The surface this nanobody covers is made mostly of loops, with a lysine from a helix joining in. It mixes asparagines and acidic side chains with small hydrophobic patches and a few aromatic rings, and it belongs to an archaeal pentapeptide repeat-containing protein.

The target sequence, which may be one domain of the protein: MVLSGSATDEEETPLDYSYQNKKGVLLRRGNHPRSNFKRAILDDADLTEGNFVESNFNRASMVGIDLMKSAFDGSDFRGADLRKARLNLSNFNNCQFKGADIRGIRGRYAIWQGSDWWNAKLDDDLAKALAKKWPRPKDD

The starting nanobody: EVQLQASGGGLVQAGGSLRLSCAASRSLDEYNKVGWYRQAPGKQRELVASIPLGRFKYYPDSVKGRFAISRDNAENTVYLQMNSLKPEDTAVYYCNTIDFDGNSFWGQGTQVTVSS

In silico complex, binder last:
């Protein structure tokens, strides 16, 4: 039995799947911070229960992706296609969503703190819900 | 409702270290995210470290490599180890939790002052 005596982070394995077709890829419970998924095809992939903080999803295809219970803090989703994704219980603190498409997502209990969700394409009902709990910051 | 008590602040010279503690009145496993924020005079409160989902760690670039967040589930305590402190780290530091319903809870702050 190997005991971890470290008070530091778990072993991290950044990935580079940029521009690759990884449809349906299984990354459940992975520790993949600072990964590059720019323009990747991740449709129907399983990224549940994983660490993807500070990752690049710029312009990725993520239709039907499962992100449940995952951390994405500080990640770039600009231009990503997230239609019908499952985002439940995931953390999107300080993420960028300009030009992303989040129509049809399921996002109960997702955290949107510091994210610009209003710059995404989204359903009206979702916009009303997010505005109540994660209001757009005032201009100045 | 969780009670959060932050402590460990103080005056330290540049290059020094401090360790902040935040004791929670409930098990940390009840929370989706625990973290530390700071607010300098005249500035907005900003995130400096978090443990989303109770496992993973996130730091903004301004403190990455100098600050380390950790938690002790047996003591229901979250820690922030701050090394290589700079005068611009001077602020009131707050601990925060967000539960699985998305409710945010804040502790009282602790003052950190870094002299040049």
């Amino acid at each position: 039995m190997v005991l971890s005596g470290s008070a530091t982070d778990e072993e991290e394995t950044p990935l580079d799947y940029s521009y690759q077709n990884k449809k349906g890829v299984l990354l459940r419970r992975g520790n993949h911070p600072r990964s590059n998924f720019k323009r990747a095809i991740l449709d129907d992939a399983d990224l549940t229960e994983g660490n993807f903080v500070e990752s690049n999803f710029n312009r990725a295809s993520m239709v039907g992706i499962d992100l449940m219970k995952s951390a994405f803090d500080g990640s770039d989703f600009r231009g990503a296609d997230l239609r019908k994704a499952r985002l439940n219980l995931s953390n999107f603190n300080n993420c960028q969503f300009k030009g992303a498409d989040i129509r049809g997502i399921r996002g109960r209990y997702a955290i949107w703190q510091g994210s610009d969700w209003w710059n995404a394409k989204l359903d009206d009902d979702l916009a009303k819900a997010l505005a109540k709990k994660w209001p757009r910051p005032k201009d100045d | 409702e969780v009670q959060l008590q932050a402590s460990g602040g103080g005056l330290v010279q540049a290059g020094g270290s401090l360790r902040l503690s935040c004791a929670a009145s409930r098990s940390l496993d009840e929370y989706n995210k625990v973290g530390w924020y700071r607010q300098a005079p005249g500035k907005q409160r900003e995130l400096v470290a978090s443990i989303p989902l109770g496992r993973f760690k996130y730091y903004p670039d301004s403190v990455k490599g100098r600050f380390a967040i950790s938690r002790d589930n047996a003591e229901n305590t979250v820690y922030l180890q701050m090394n290589s402190l700079k005068p611009e780290d001077t602020a009131v530091y707050y601990c925060n939790t967000i539960d699985f319903d998305g409710n945010s809870f804040w502790g009282q702050g602790t003052q950190v002052t870094v002299s040049s």

Residues are numbered sequentially along each chain, not by an antibody scheme. Every structure and binding change here comes from computation, with nothing measured at the bench. Each trial is built on the best design so far, the parent.

Trial 1 mutates tyrosine 58 to arginine in the binder's CDR2, and the variant is predicted to be a worse binder than the parent. The tyrosine lies against Glu54, Asp73 and Gly74 of the target, whereas the arginine variant has no reliable bound position. A positive charge looks attractive beside two carboxylates, but the fit of the ring may matter more.

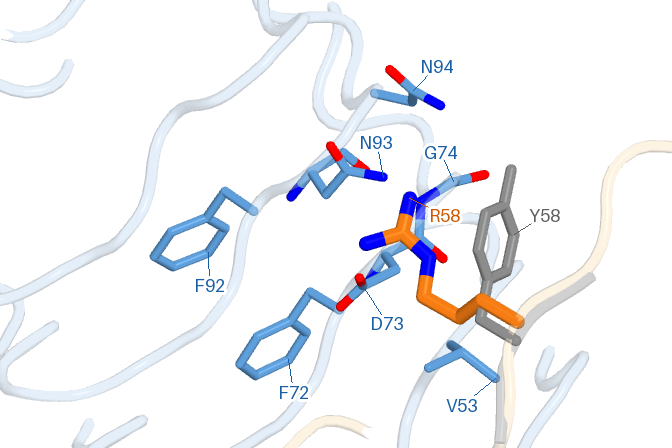
Tyrosine 58 (gray) to arginine (orange), overlaid on the parent's pose, with target residues including Val53, Asp73 and Gly74 in blue. The close-ups each come from a single predicted structure, whose polar contacts are dashed; a bond that most other predictions lack is treated as absent in the text.

With tyrosine 58 to leucine in trial 2, the binder is expected to hold the target less firmly. Again the ring's packing gives way to an uncertain placement. Leucine is hydrophobic but shorter and branched, so hydrophobicity alone seems insufficient here.

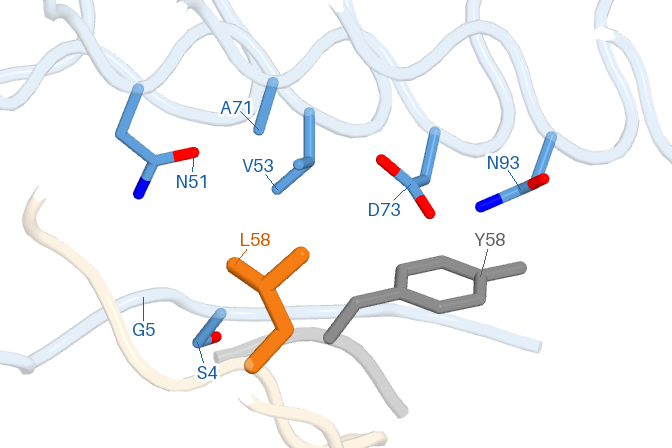
Tyrosine 58 to leucine, with target Asn51, Val53, Ala71 and Asp73.

Trial 3 changes asparagine 103 to arginine in CDR3, and against the parent it loses on predicted affinity. The asparagine only grazes target Lys133, and the variant cannot be placed with confidence. Repulsion between the arginine and that lysine is a plausible cause.

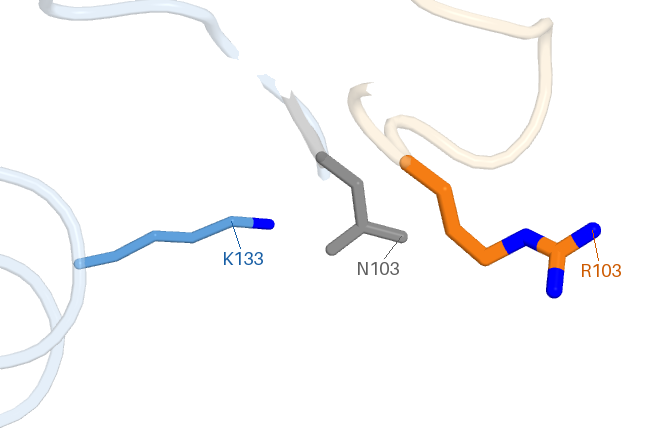
Asparagine 103 to arginine, with target Lys133.

In trial 4, tyrosine 59 to glycine in CDR2 gives a worse predicted binder than the parent. Tyr59 makes only glancing contact with target Glu54, which hardly explains why the variant lacks a dependable pose. Perhaps the ring supports the nanobody's own fold next to Tyr58.

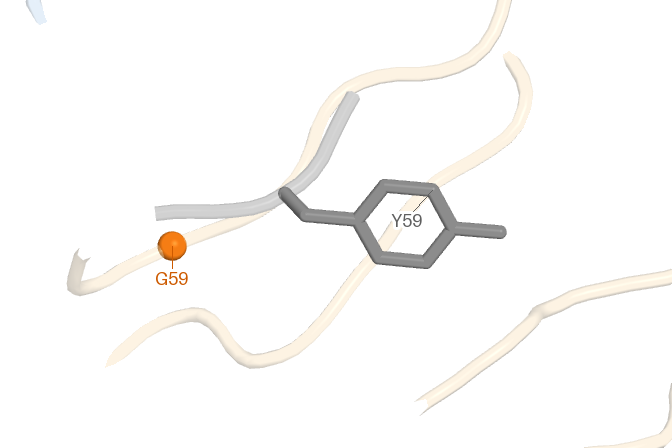
Tyrosine 59 to glycine, overlaid on the parent's pose, with no target residue near enough to draw.

With asparagine 32 to aspartate in CDR1, trial 5, the modelled hold on the target is far weaker. Asn32 hydrogen-bonds to target Asn91 and rests against target Ile111, while the variant yields no trustworthy complex. Aspartate has nearly the same shape, so I suspect the lost amide donor or the cost of a charge beside a hydrophobic side chain.

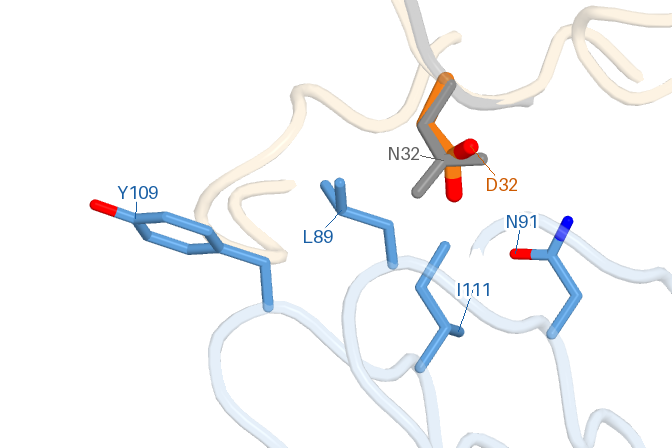
Asparagine 32 to aspartate, overlaid on the parent's pose, with target Leu89, Asn91, Tyr109 and Ile111.

Trial 6, arginine 55 to lysine in CDR2, loses to the parent on computed affinity. The arginine forms a salt bridge with target Glu10, and the lysine variant's placement is unresolved. Since the charge is conserved, the reach or geometry of the guanidinium group may be what counts.

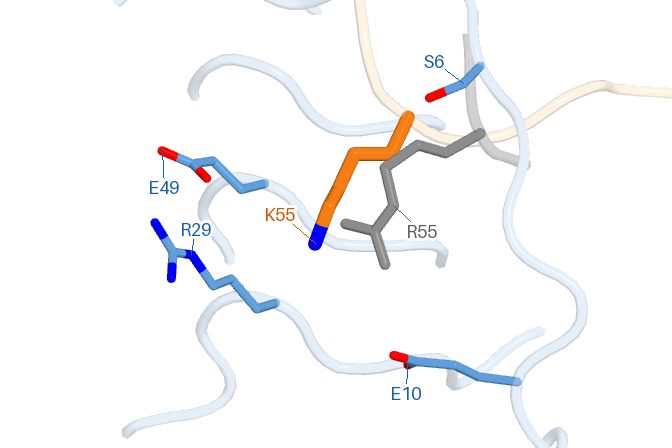
Arginine 55 to lysine, with target Glu10, Arg29 and Glu49.

Trial 7 mutates phenylalanine 56 to tyrosine in CDR2, and the variant is predicted to bind better than the parent. The phenylalanine covers Gly50, Asn51 and Ala71 of the target. The tyrosine keeps Gly50 and Asn51, and binder Ser50 gains a hydrogen bond to target Asp73. The new hydroxyl has no evident partner, so the benefit may come from a small resettling of the loop. This variant becomes the parent.

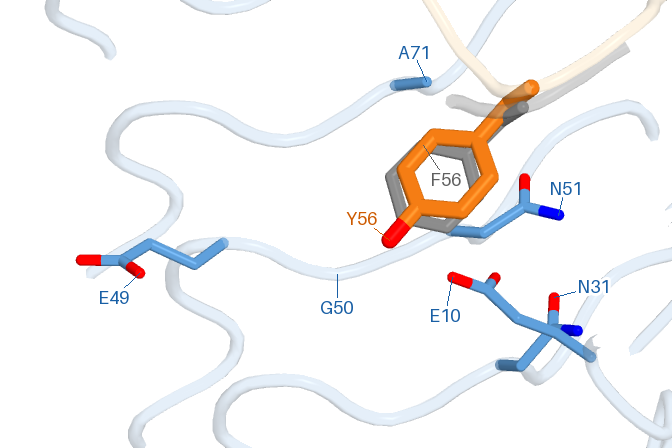
Phenylalanine 56 to tyrosine, with target Glu49, Gly50, Asn51 and Ala71.

Trial 8 revisits tyrosine 58 to arginine, and the binder is expected to hold the target far less firmly than the new parent does. The ring's contacts with target Glu54, Asp73 and Gly74 again give way to an ill-defined pose. Having tyrosine at binder position 56 apparently does not make Tyr58 dispensable.

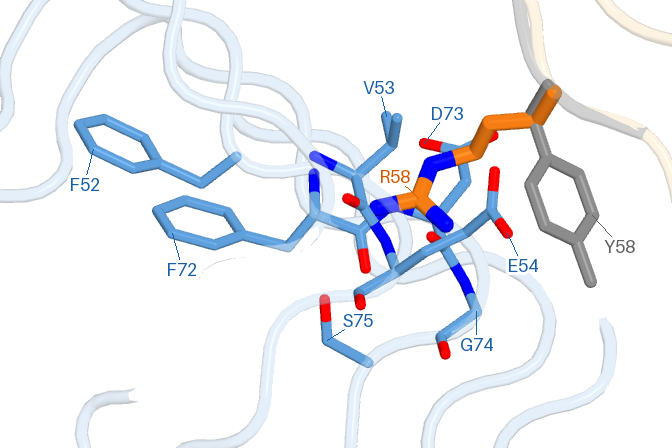
Tyrosine 58 to arginine, overlaid on the parent's pose, with target Glu54, Asp73 and Gly74.

Trial 9 combines proline 52 to leucine and lysine 57 to leucine in CDR2 with serine 104 to methionine in CDR3, and it loses on predicted affinity. Leu52 keeps the proline's contacts with target Ala71, Asp73 and Asn91, and position 57 still only brushes target Val53. Met104 reaches target Trp134, where the serine skimmed target Gln113. Meanwhile binder Lys33 loses its packing on target Asn93 and its hydrogen bond to Gln113, and binder Ser50 lets go of target Asp73. Those losses may outweigh the new packing, though no single mutation can be blamed.

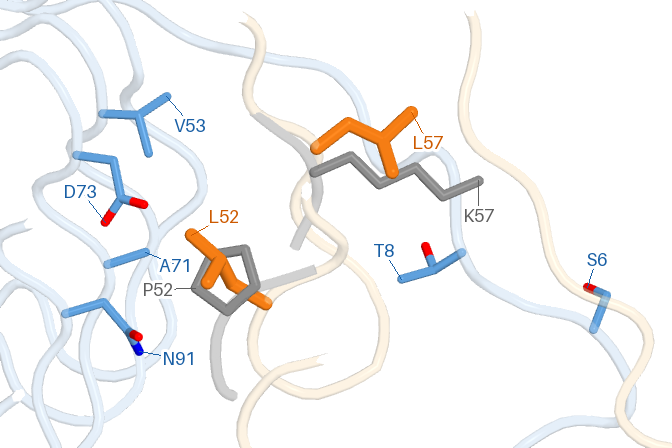
Proline 52 to leucine and lysine 57 to leucine, with target Val53, Ala71, Asp73 and Asn91.

With leucine 53 to isoleucine in CDR2, trial 10, the computed grip is far weaker. Leu53 fits against Lys69, Ser70 and Ala71 of the target, and its isomer leaves the complex poorly defined. Branching next to the backbone probably spoils either that fit or the shape of the loop.

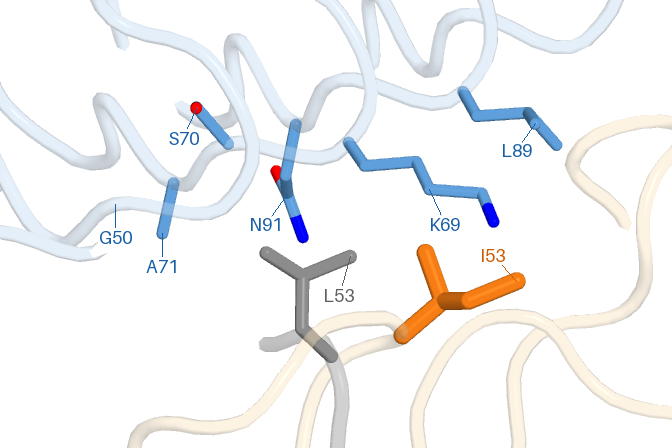
Leucine 53 to isoleucine, with target Lys69, Ser70 and Ala71.

Trial 11, proline 52 to phenylalanine, roughly ties with the parent on predicted affinity. On the target, the ring keeps Ala71 and Asn91, leaves Asp73 and picks up Ser90 and Ile111. Binder Asn32 trades its hydrogen bond to target Asn91 for one to the backbone of target Tyr109, and binder Lys33 shifts its packing from target Asn93 to Ile111. Binder Tyr56 gains a bond to the backbone of target Glu49, while binder Ser50 loses its bond to Asp73. The gains and losses seem to cancel, and the parent stays.

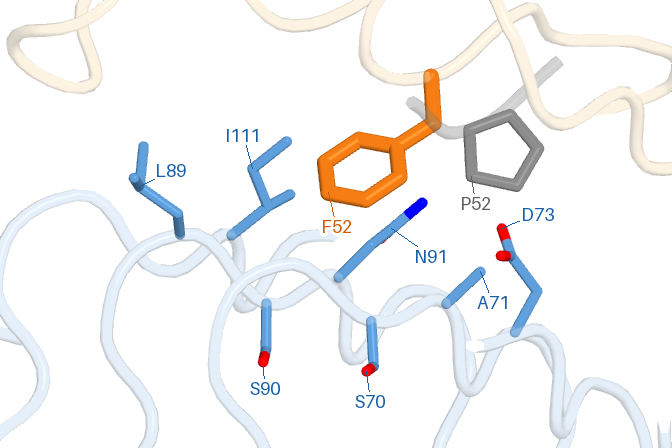
Proline 52 to phenylalanine, with target Ala71, Ser90, Asn91 and Ile111.

Trial 12 repeats asparagine 32 to aspartate, and the variant is predicted to be a far worse binder than the parent. No credible pose replaces the asparagine's contacts with target Asn91 and Ile111. Trial 11 gives up the Asn91 hydrogen bond at no net cost, which points toward the charge as the larger problem.

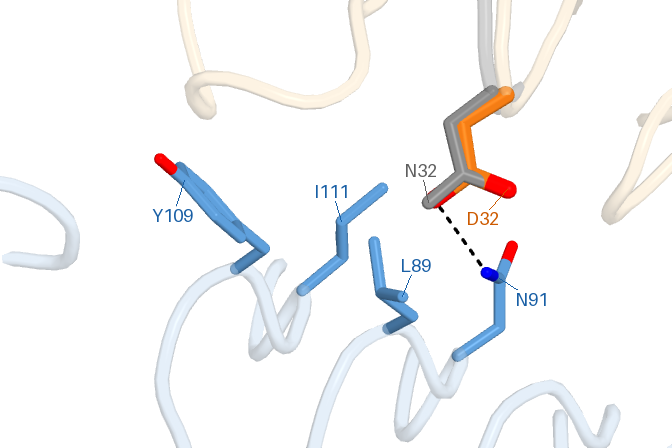
Asparagine 32 to aspartate, with target Leu89, Asn91, Tyr109 and Ile111.

With glycine 102 to valine in CDR3, trial 13, the binder is expected to hold the target more firmly. The glycine scarcely reaches target Lys133 and Trp134, whereas the valine packs against both and against target Tyr109. A backbone hydrogen bond to Lys133 also passes from binder Asp101 to Val102. The valine likely fills an empty space among the rings and the lysine's aliphatic stem, and it is carried forward.

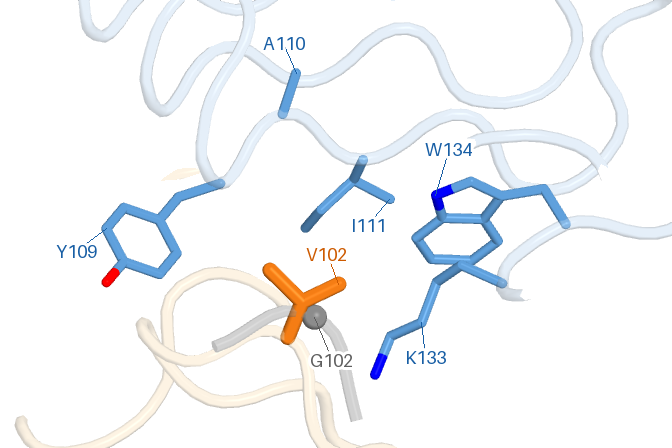
Glycine 102 to valine, with target Tyr109, Lys133 and Trp134.

Trial 14 brings together lysine 33 to asparagine in CDR1, glycine 54 to leucine in CDR2 and asparagine 103 to aspartate in CDR3, and it wins on predicted affinity. Where Lys33 touched target Asn93 and bonded to Gln113, Asn33 hydrogen-bonds to target Asp73 and Asn91. Binder Asn96 and Ser104 now bond to target Gln113 instead. Position 54 has no persistent target contact before or after, while Asp103 turns a marginal contact with target Lys133 into a salt bridge. That pairing fits the loss with arginine in trial 3, but the credit cannot be divided. All three mutations enter the parent.

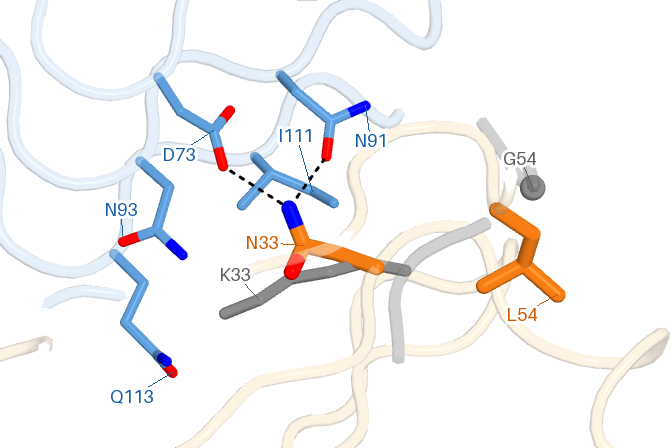
Lysine 33 to asparagine and glycine 54 to leucine, with target Asp73, Asn91, Asn93 and Gln113.

In trial 15, proline 52 to serine gives a better predicted binder than the parent. The proline sits on target Ala71, Asp73 and Asn91, and the serine merely skims Asn91, so its own contacts do not explain the gain. Elsewhere, binder Asn33 settles against target Ile111, binder Leu54 meets target Glu49, and binder Tyr56 bonds to that glutamate's backbone. Hydrogen bonds are lost from Asn33 to target Asp73 and from binder Tyr37 to target Asn93 and Gln113. My reading is that serine lets CDR2 seat its other side chains better. The mutation is kept.

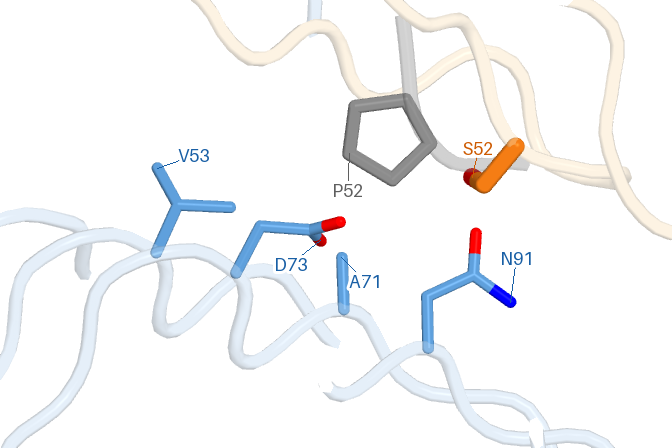
Proline 52 to serine, with target Val53, Ala71, Asp73 and Asn91.

That variant is the best of the run, carrying Asn33, Ser52, Leu54, Tyr56, Val102 and Asp103. It is predicted to bind far better than the starting nanobody, and its interface is modelled with confidence.

The final sequence: EVQLQASGGGLVQAGGSLRLSCAASRSLDEYNNVGWYRQAPGKQRELVASISLLRYKYYPDSVKGRFAISRDNAENTVYLQMNSLKPEDTAVYYCNTIDFDVDSFWGQGTQVTVSS

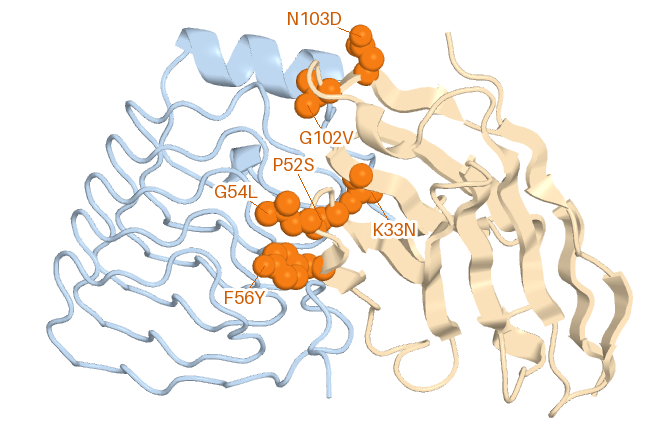
The whole final complex, with the target pale blue, the binder pale orange and the side chains that differ from the start as orange spheres.

For this target, the predictions favor a pair of tyrosines in the binder's CDR2. In the final model, Tyr56 covers target Gly50, Asn51 and Ala71 and bonds to the backbone of Glu49, while Tyr58 lies across target Glu54, Asp73, Gly74 and Asn94 and bonds to Asn94. Serine is preferred to proline at binder position 52, and Leu53 and Arg55 are best left alone, although neither is a main contact in the final complex. From the framework, Lys64 forms a salt bridge with target Glu54.

In CDR1 the predictions favor neutral amides, with Asn32 against target Leu89 and Ile111 and Asn33 bonded to target Asn91. In CDR3 they favor compact hydrophobic side chains, with Ile98 on target Ile111 and Val102 among target Tyr109, Lys133 and Trp134, followed by an acid at 103 to pair with Lys133. Asn33, Leu54 and Asp103 are supported only as a group. The models argue against a negative charge at binder position 32, arginine at 103, arginine or leucine at 58, and glycine at 59.